# Nanobody variants against a Corynebacterium MGMT family protein

The target is an MGMT family protein from Corynebacterium, possibly a single domain of it: MPVIEQVLDFVDRIPAGQVATYGEIGHAVGCSARQVGRIMRDHGHQTNWWRVVRADGTSTVAEKARPHWITDGLPLTEKGVDLRRI

The starting nanobody, numbered sequentially along its chain, is: EVQLVESGGGLVQPGRSLTLSCAASGFSVERALMGWYRQAPGKQRELVAAILRVITFYADSVKGRFTISRDNAKNSIYLQMNSLRPEDTALYYCARYEEGEDDDSKLYWGQGTQVTVSS

Computed backbone of the complex, before any changes:
Amino acid sequence: MPVIEQVLDFVDRIPAGQVATYGEIGHAVGCSARQVGRIMRDHGHQTNWWRVVRADGTSTVAEKARPHWITDGLPLTEKGVDLRRI
Amino acid sequence: EVQLVESGGGLVQPGRSLTLSCAASGFSVERALMGWYRQAPGKQRELVAAILRVITFYADSVKGRFTISRDNAKNSIYLQMNSLRPEDTALYYCARYEEGEDDDSKLYWGQGTQVTVSS
Repeated sequence: MPVIEQVLDFVDRIPAGQVATYGEIGHAVGCSARQVGRIMRDHGHQTNWWRVVRADGTSTVAEKARPHWITDGLPLTEKGVDLRRI
Repeated sequence: EVQLVESGGGLVQPGRSLTLSCAASGFSVERALMGWYRQAPGKQRELVAAILRVITFYADSVKGRFTISRDNAKNSIYLQMNSLRPEDTALYYCARYEEGEDDDSKLYWGQGTQVTVSS
């Protein structure tokens, strides 16, 4: 399976109430965190994209993600998802 | 100190099953990205299966035959290997991925457990 499809499949399998970091996804599928970021930017709009966050729980699209985070029941901070509470 | 101790390897005939175990200490497996890797002689180490909380990932070569699982009470992960083939022969390693700040991510490895599939 090509790496792009592996990333998107991984992301779509993240359930509500959970998140994964770019680094975690990259390690699992065999590419860099930066490459995961590029794949999500270019191909990720139809996936559970709000469930992918930075290592500190923040997101460059936090304003767009926040309604989804709330619907998912994720614990939040001012700047993102609180990874310590998941 | 992070420690990973694999067990359960052995010599088995093709078509048989084995279960590998990995006991972890120094961190909780519940929240960690954990995986099983394997390395055959003269080949590169490859990811076989990974688990992050409830999400599992498998290499194409083992899908439908191998199952990764986790027991949080025992702080352990497992690899159930069914329908074993000679090409599954390898040294199998348990690994933990630790995200670091400043791109200082680390992998912790066990010593490995040998699986040999032969007639």

All structures and effects on binding described here are computed predictions, with no experimental measurement behind them.

## CDR2 and CDR3 at the target's helices

What does T56->E + F57->G do to the binder, whose T56 backbone hydrogen-bonds to target R13 while F57 rests on target Q6, A28 and V29? The step is predicted to be deleterious, so the starting design remains the reference, the best variant so far and the basis for the next step. E56 keeps the backbone bond, but G57 only grazes target R13. Binder L47, A50 and L52 gain contacts, which may not make up for the missing ring.

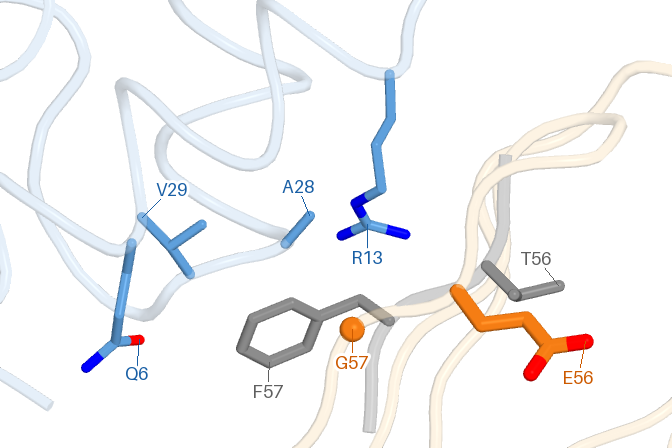
T56->E + F57->G near target Q6, R13, A28 and V29, with old side chains gray, new ones orange and target residues blue. In every panel, a dashed line is a polar contact in that particular model; the description keeps to bonds found in a majority of the models.

Binder R53 touches target Q18 and bonds to the V19 backbone, while binder Y97 lies against target G23, E24 and H27 and bonds to the G23 backbone. How does R53->V + Y97->N fare? It is predicted to be strongly deleterious. No reliable binding arrangement emerges, so the effects of shortening these two side chains cannot be separated.

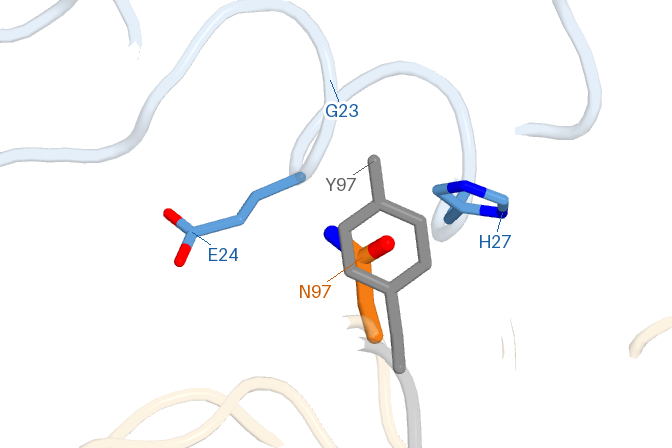
Y97->N with target G23, E24 and H27.

Does D103->G matter, given that this CDR3 aspartate has no persistent contact with the target? The replacement is predicted to be neutral and is not kept. Glycine makes no lasting contact either, suggesting that the position contributes little to the interface.

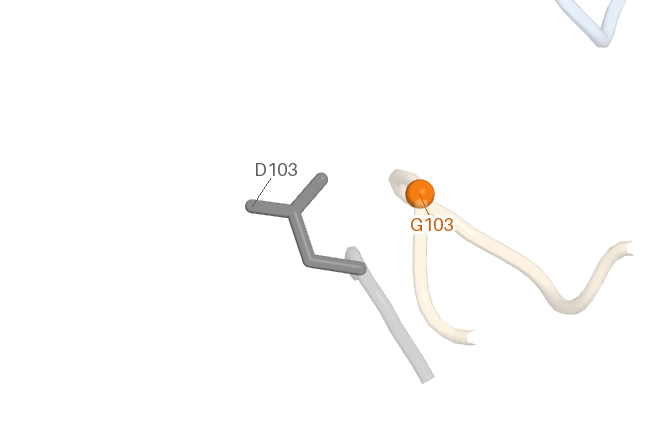
D103->G, with no target residue near enough to draw.

What about R53->T alone, replacing the arginine that reaches target Q18 and the V19 backbone? The predicted effect is strongly deleterious. The variant cannot be placed on the target with confidence, perhaps because threonine lacks the reach and charged tip that let arginine bond to backbone oxygens.

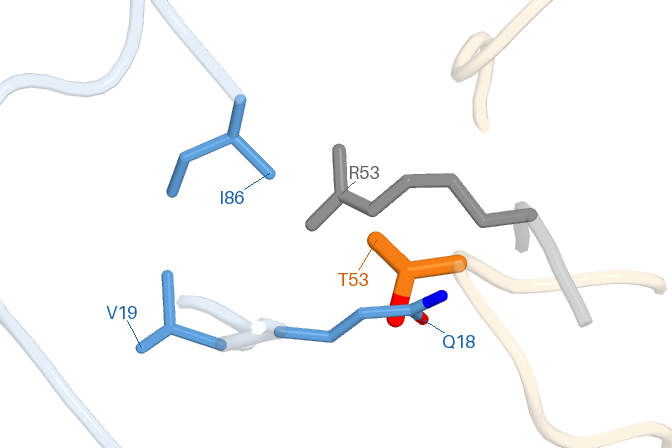
R53->T laid onto the reference's pose, with target Q18, V19 and I86.

## CDR1, CDR2 and the surface around target F10

Binder R31 hydrogen-bonds to the backbone of target I86, and binder F57 covers target Q6, A28 and V29. What follows from R31->K + F57->M? This pair is predicted to be beneficial and becomes the reference. K31 preserves the bond, while M57 settles against target F10. Flexible methionine may fit this surface better than a rigid ring, although either replacement could be responsible.

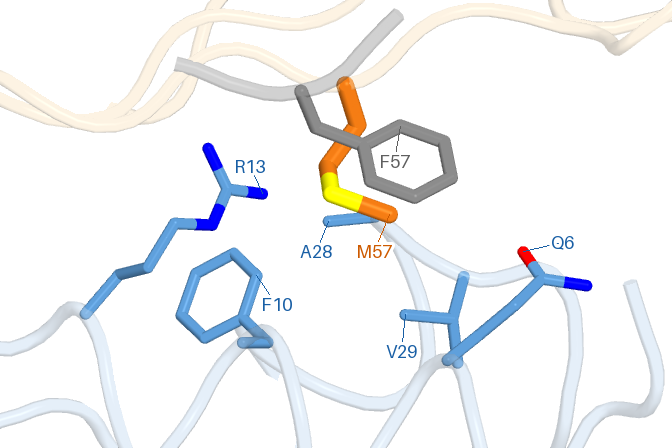
F57->M with target Q6, F10, R13, A28 and V29.

Binder I55 nestles against target F10, R13 and I14. What happens when I55->V trims away one carbon? The step is predicted to be beneficial, and valine is carried forward. V55 touches the same residues, while binder R53 gains a bond to the target I86 backbone and M57 reaches target Q6. The smaller side chain plausibly lets the loop seat more comfortably.

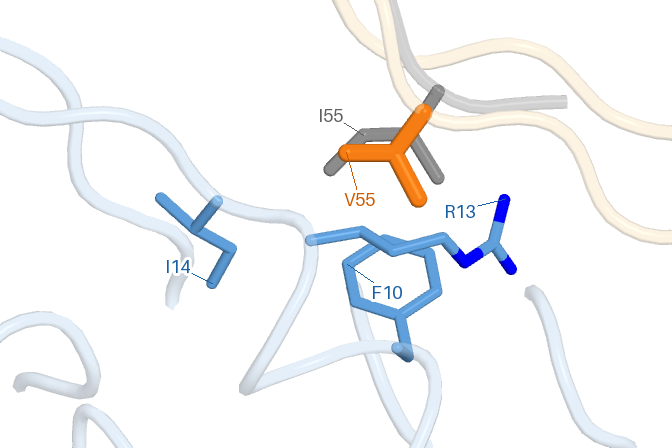
I55->V with target F10, R13 and I14.

How does the reference respond to M57->G, which removes the side chain lying on target Q6 and F10? The change is predicted to be strongly deleterious. G57 merely brushes target R13, and added contact between binder Y37 and target H27 does not compensate. Lost hydrophobic packing is the likely cause, possibly along with a looser backbone.

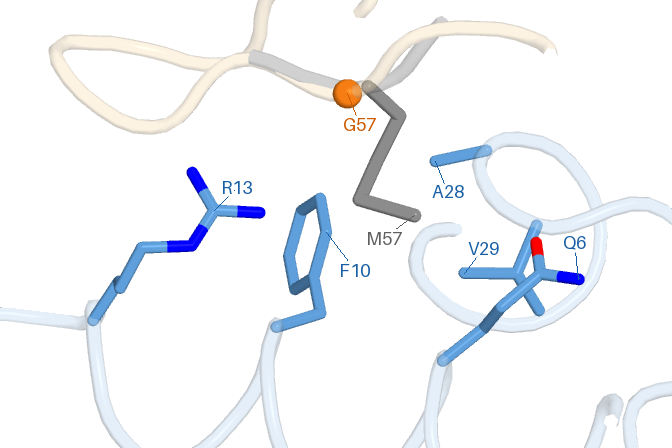
M57->G with target Q6, F10, R13, A28 and V29.

Binder V55 sits against target F10, R13 and I14, whereas binder G100 hardly reaches target A55. What comes of V55->A + G100->T? Together they are predicted to be strongly deleterious, leaving no dependable model of the complex. Alanine may be too small for the patch, or threonine may strain CDR3.

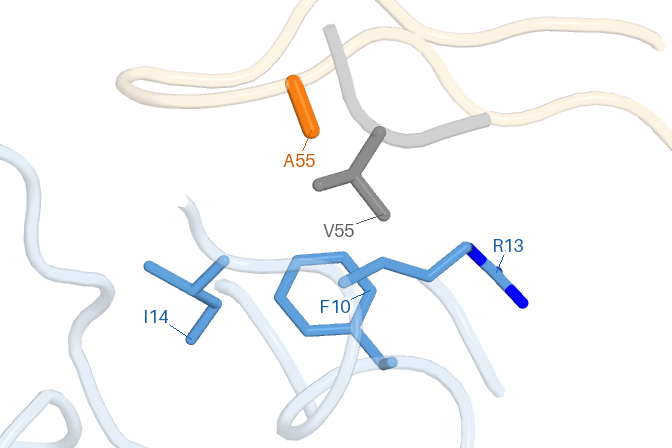
V55->A with target F10, R13 and I14.

## The target's loops and its E24–H27 face

What if V54->T + G100->D adds polarity where binder V54 leans on target P15 and binder G100 skims target A55? The combination is predicted to be beneficial and becomes the reference. T54 hydrogen-bonds to target Q18, while D100 stays peripheral. Binder E101 gains contact with target D56, and binder E99 loses its packing against target T21. Threonine's hydroxyl suits a glutamine partner, but the shifts in CDR3 could also contribute.

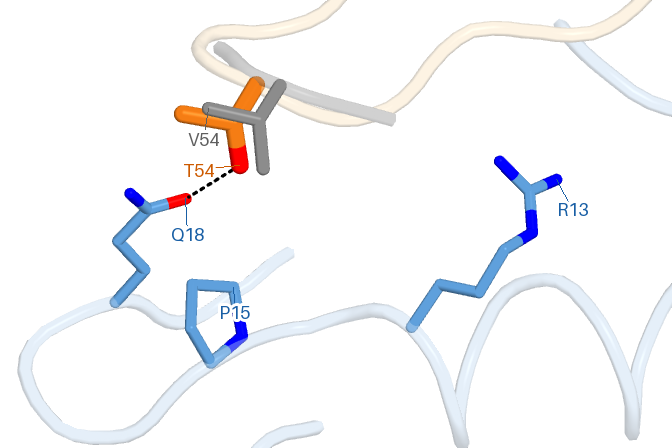
V54->T with target R13, P15 and Q18.

In CDR1, L33 lies against target E24 and H27. How does L33->N, similar in size but polar, suit these neighbors? It is predicted to be strongly deleterious. With no trustworthy bound arrangement, the reason is uncertain, but even polar target residues offer carbon surfaces that leucine may cover better than an amide can.

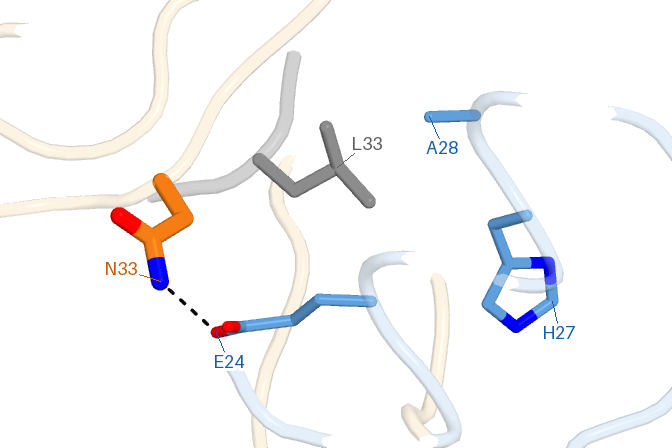
L33->N with target E24, H27 and A28.

## CDR2 along target F10 to Q18

Binder T54 bonds to target Q18, and V55 meets target F10, R13 and I14. Where does T54->A + V55->I lead? The step is predicted to be deleterious. A54 has no stable target contact, and I55 keeps valine's partners. Both the lost hydrogen bond and the return to the less favored isoleucine may count against it.

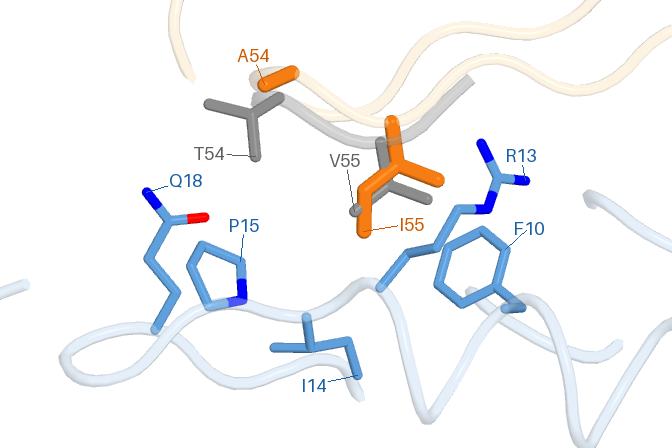
T54->A + V55->I with target F10, R13, I14, P15 and Q18.

What does V55->Y do where valine contacts target F10, R13 and I14? The prediction is strongly deleterious. Tyrosine retains F10 and R13 but loses I14, and binder T56 gives up its backbone bond to target R13. The ring probably displaces the loop, outweighing any relief as binder E99 moves away from the like-charged target E24.

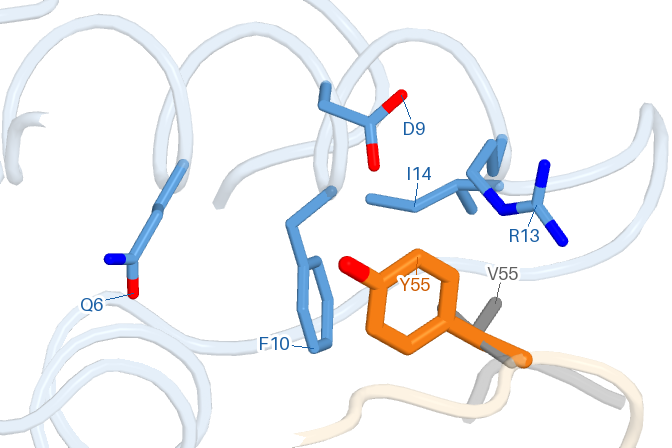
V55->Y with target Q6, D9, F10, R13 and I14.

With binder V55 on that same patch and D100 just grazing target A55, how does V55->I + D100->G compare? It is predicted to be deleterious. Both positions keep their partners, and binder E99 regains packing against target T21. However, binder T54 loses its bond to target Q18, M57 leaves target Q6, and E101 leaves target D56. A subtle shift in seating could explain this, though the step isolates neither replacement.

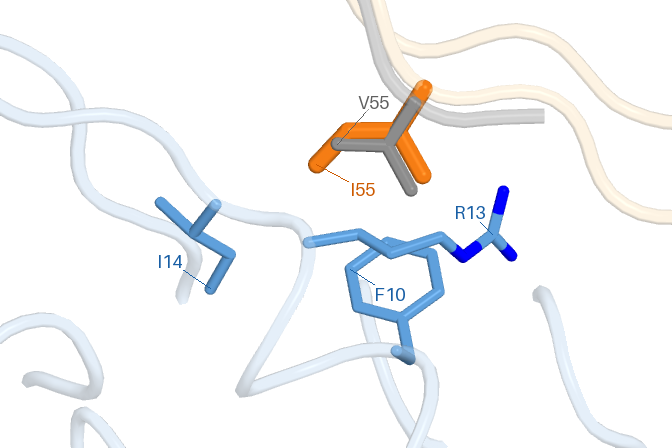
V55->I with target F10, R13 and I14.

## The side chains surrounding target E24

Binder L52 now contacts target F10, A20 and E24, while Y97 covers target G23, E24 and H27 and bonds to the G23 backbone. What happens when L52->R + Y97->E introduces charges here? The pair is predicted to be strongly deleterious, and the binder finds no well-defined position. Burying charges may be costly, and E97 could also repel target E24.

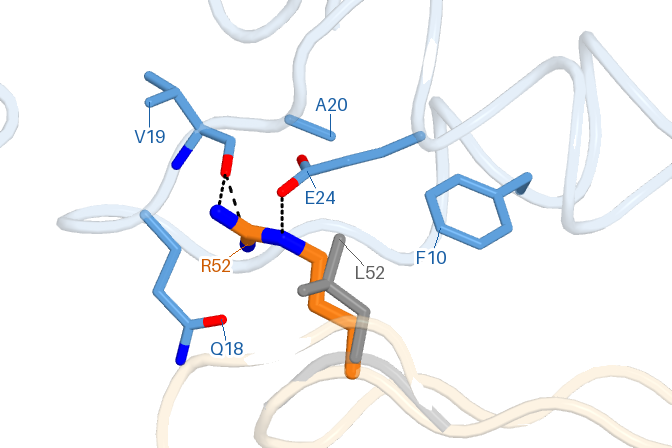
L52->R with target F10, Q18, V19, A20 and E24.

What about aromatic rings, with L52->Y + T56->F replacing the leucine on target F10, A20 and E24 and the threonine whose backbone bonds to target R13? This step is predicted to be strongly deleterious. Y52 gains a hydrogen bond to target E24 and keeps A20 but loses F10. F56 preserves the backbone bond, and binder Y37 adds packing against target H27. Extra bulk or lost hydrophobic contact may outweigh these gains.

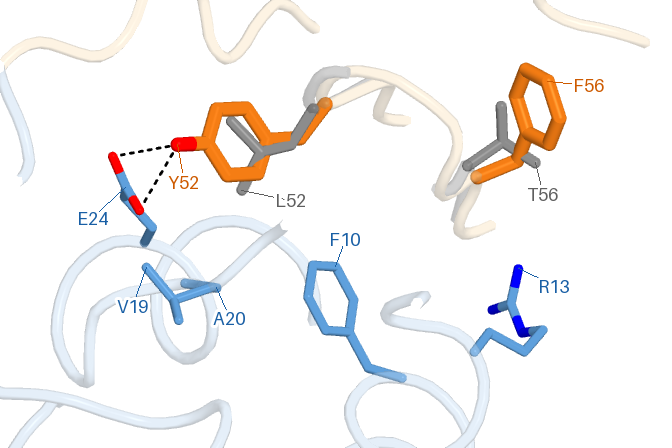
L52->Y + T56->F with target F10, R13, V19, A20 and E24.

Binder L33 rests on target E24 and H27, and D100 lies at the edge of target A55. How does L33->Y + D100->S turn out? The predicted effect is strongly deleterious. Y33 contacts target H27 and A28 and bonds to the H27 backbone, while S100 remains marginal. Although binder K31 and E99 gain packing, hydrogen bonds disappear between binder Y37 and target H27, R53 and target I86, and Y97 and target G23. The larger ring may push its neighbors out of register.

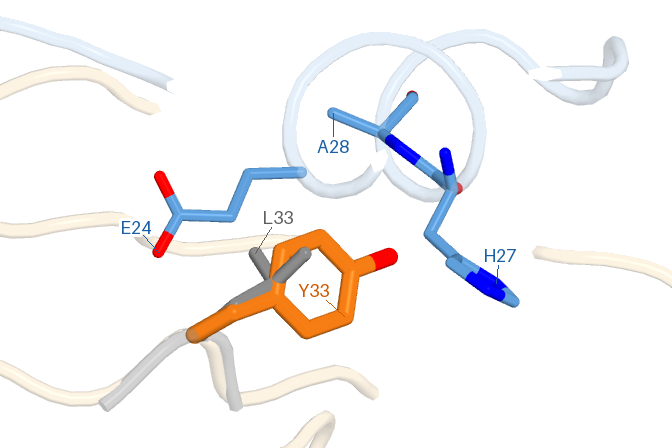
L33->Y with target E24, H27 and A28.

What results from L33->S + R53->Q, when binder L33 covers target E24 and H27, and R53 lies along target Q18 and I86 and bonds to the latter's backbone? The combination is predicted to be strongly deleterious. No convincing complex is modeled, so contacts offer no explanation, but the result agrees with the earlier single replacements at both positions.

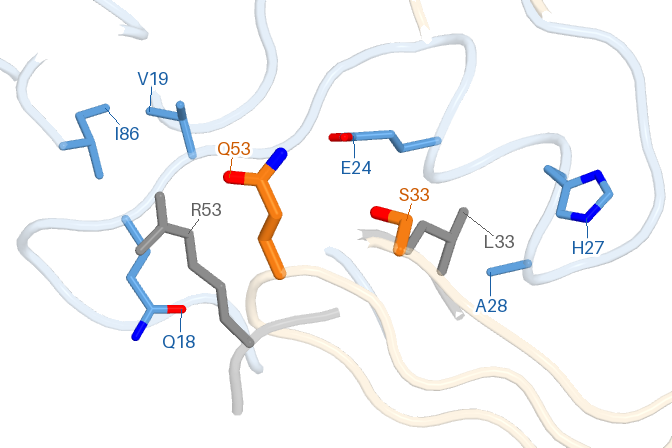
L33->S + R53->Q laid onto the reference's pose, with target Q18, V19, E24, H27, A28 and I86.

## The interface as a whole

The best variant in the series carries R31->K + V54->T + I55->V + F57->M + G100->D, a set predicted to be strongly beneficial relative to the start.

Its sequence is: EVQLVESGGGLVQPGRSLTLSCAASGFSVEKALMGWYRQAPGKQRELVAAILRTVTMYADSVKGRFTISRDNAKNSIYLQMNSLRPEDTALYYCARYEEDEDDDSKLYWGQGTQVTVSS

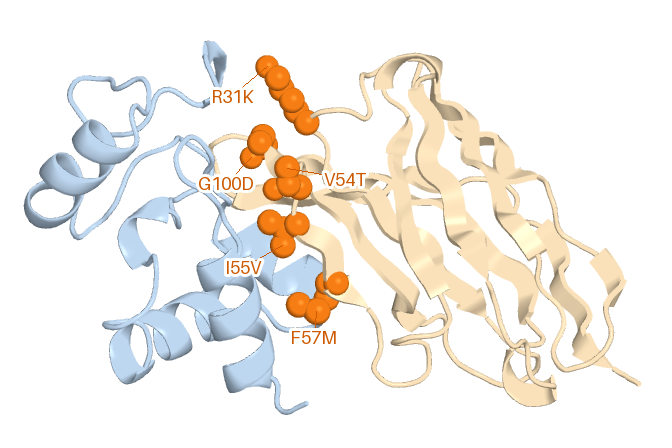
The whole final complex, with the target pale blue, the binder pale orange and side chains that differ from the start as orange spheres.

The predictions favor moderately sized hydrophobic side chains against the target's helices: binder L33 on target E24 and H27, and binder L52, V55 and M57 around target F10. Size appears especially important at position 55, where valine outranks isoleucine and far outranks tyrosine.

They also favor keeping well-placed hydrogen-bonding groups. Binder R53 reaches the target I86 backbone, T54 meets target Q18, and Y97 combines ring packing with a bond to the target G23 backbone. Support for K31, T54, Y97 and D100 comes only from paired replacements, while position 103 tolerates glycine. Framework residues Y37, L47 and D60 also contact the target but are never varied.

The models disfavor glycine at binder position 57, shorter side chains at 53 and small polar ones at 33. Variants with alanine at 55, tyrosine at 33 or 52, or charges at 52 and 97 also rank far lower, though each carries more than one replacement. On this target, a new hydrogen bond seems to help only when the surrounding fit is preserved.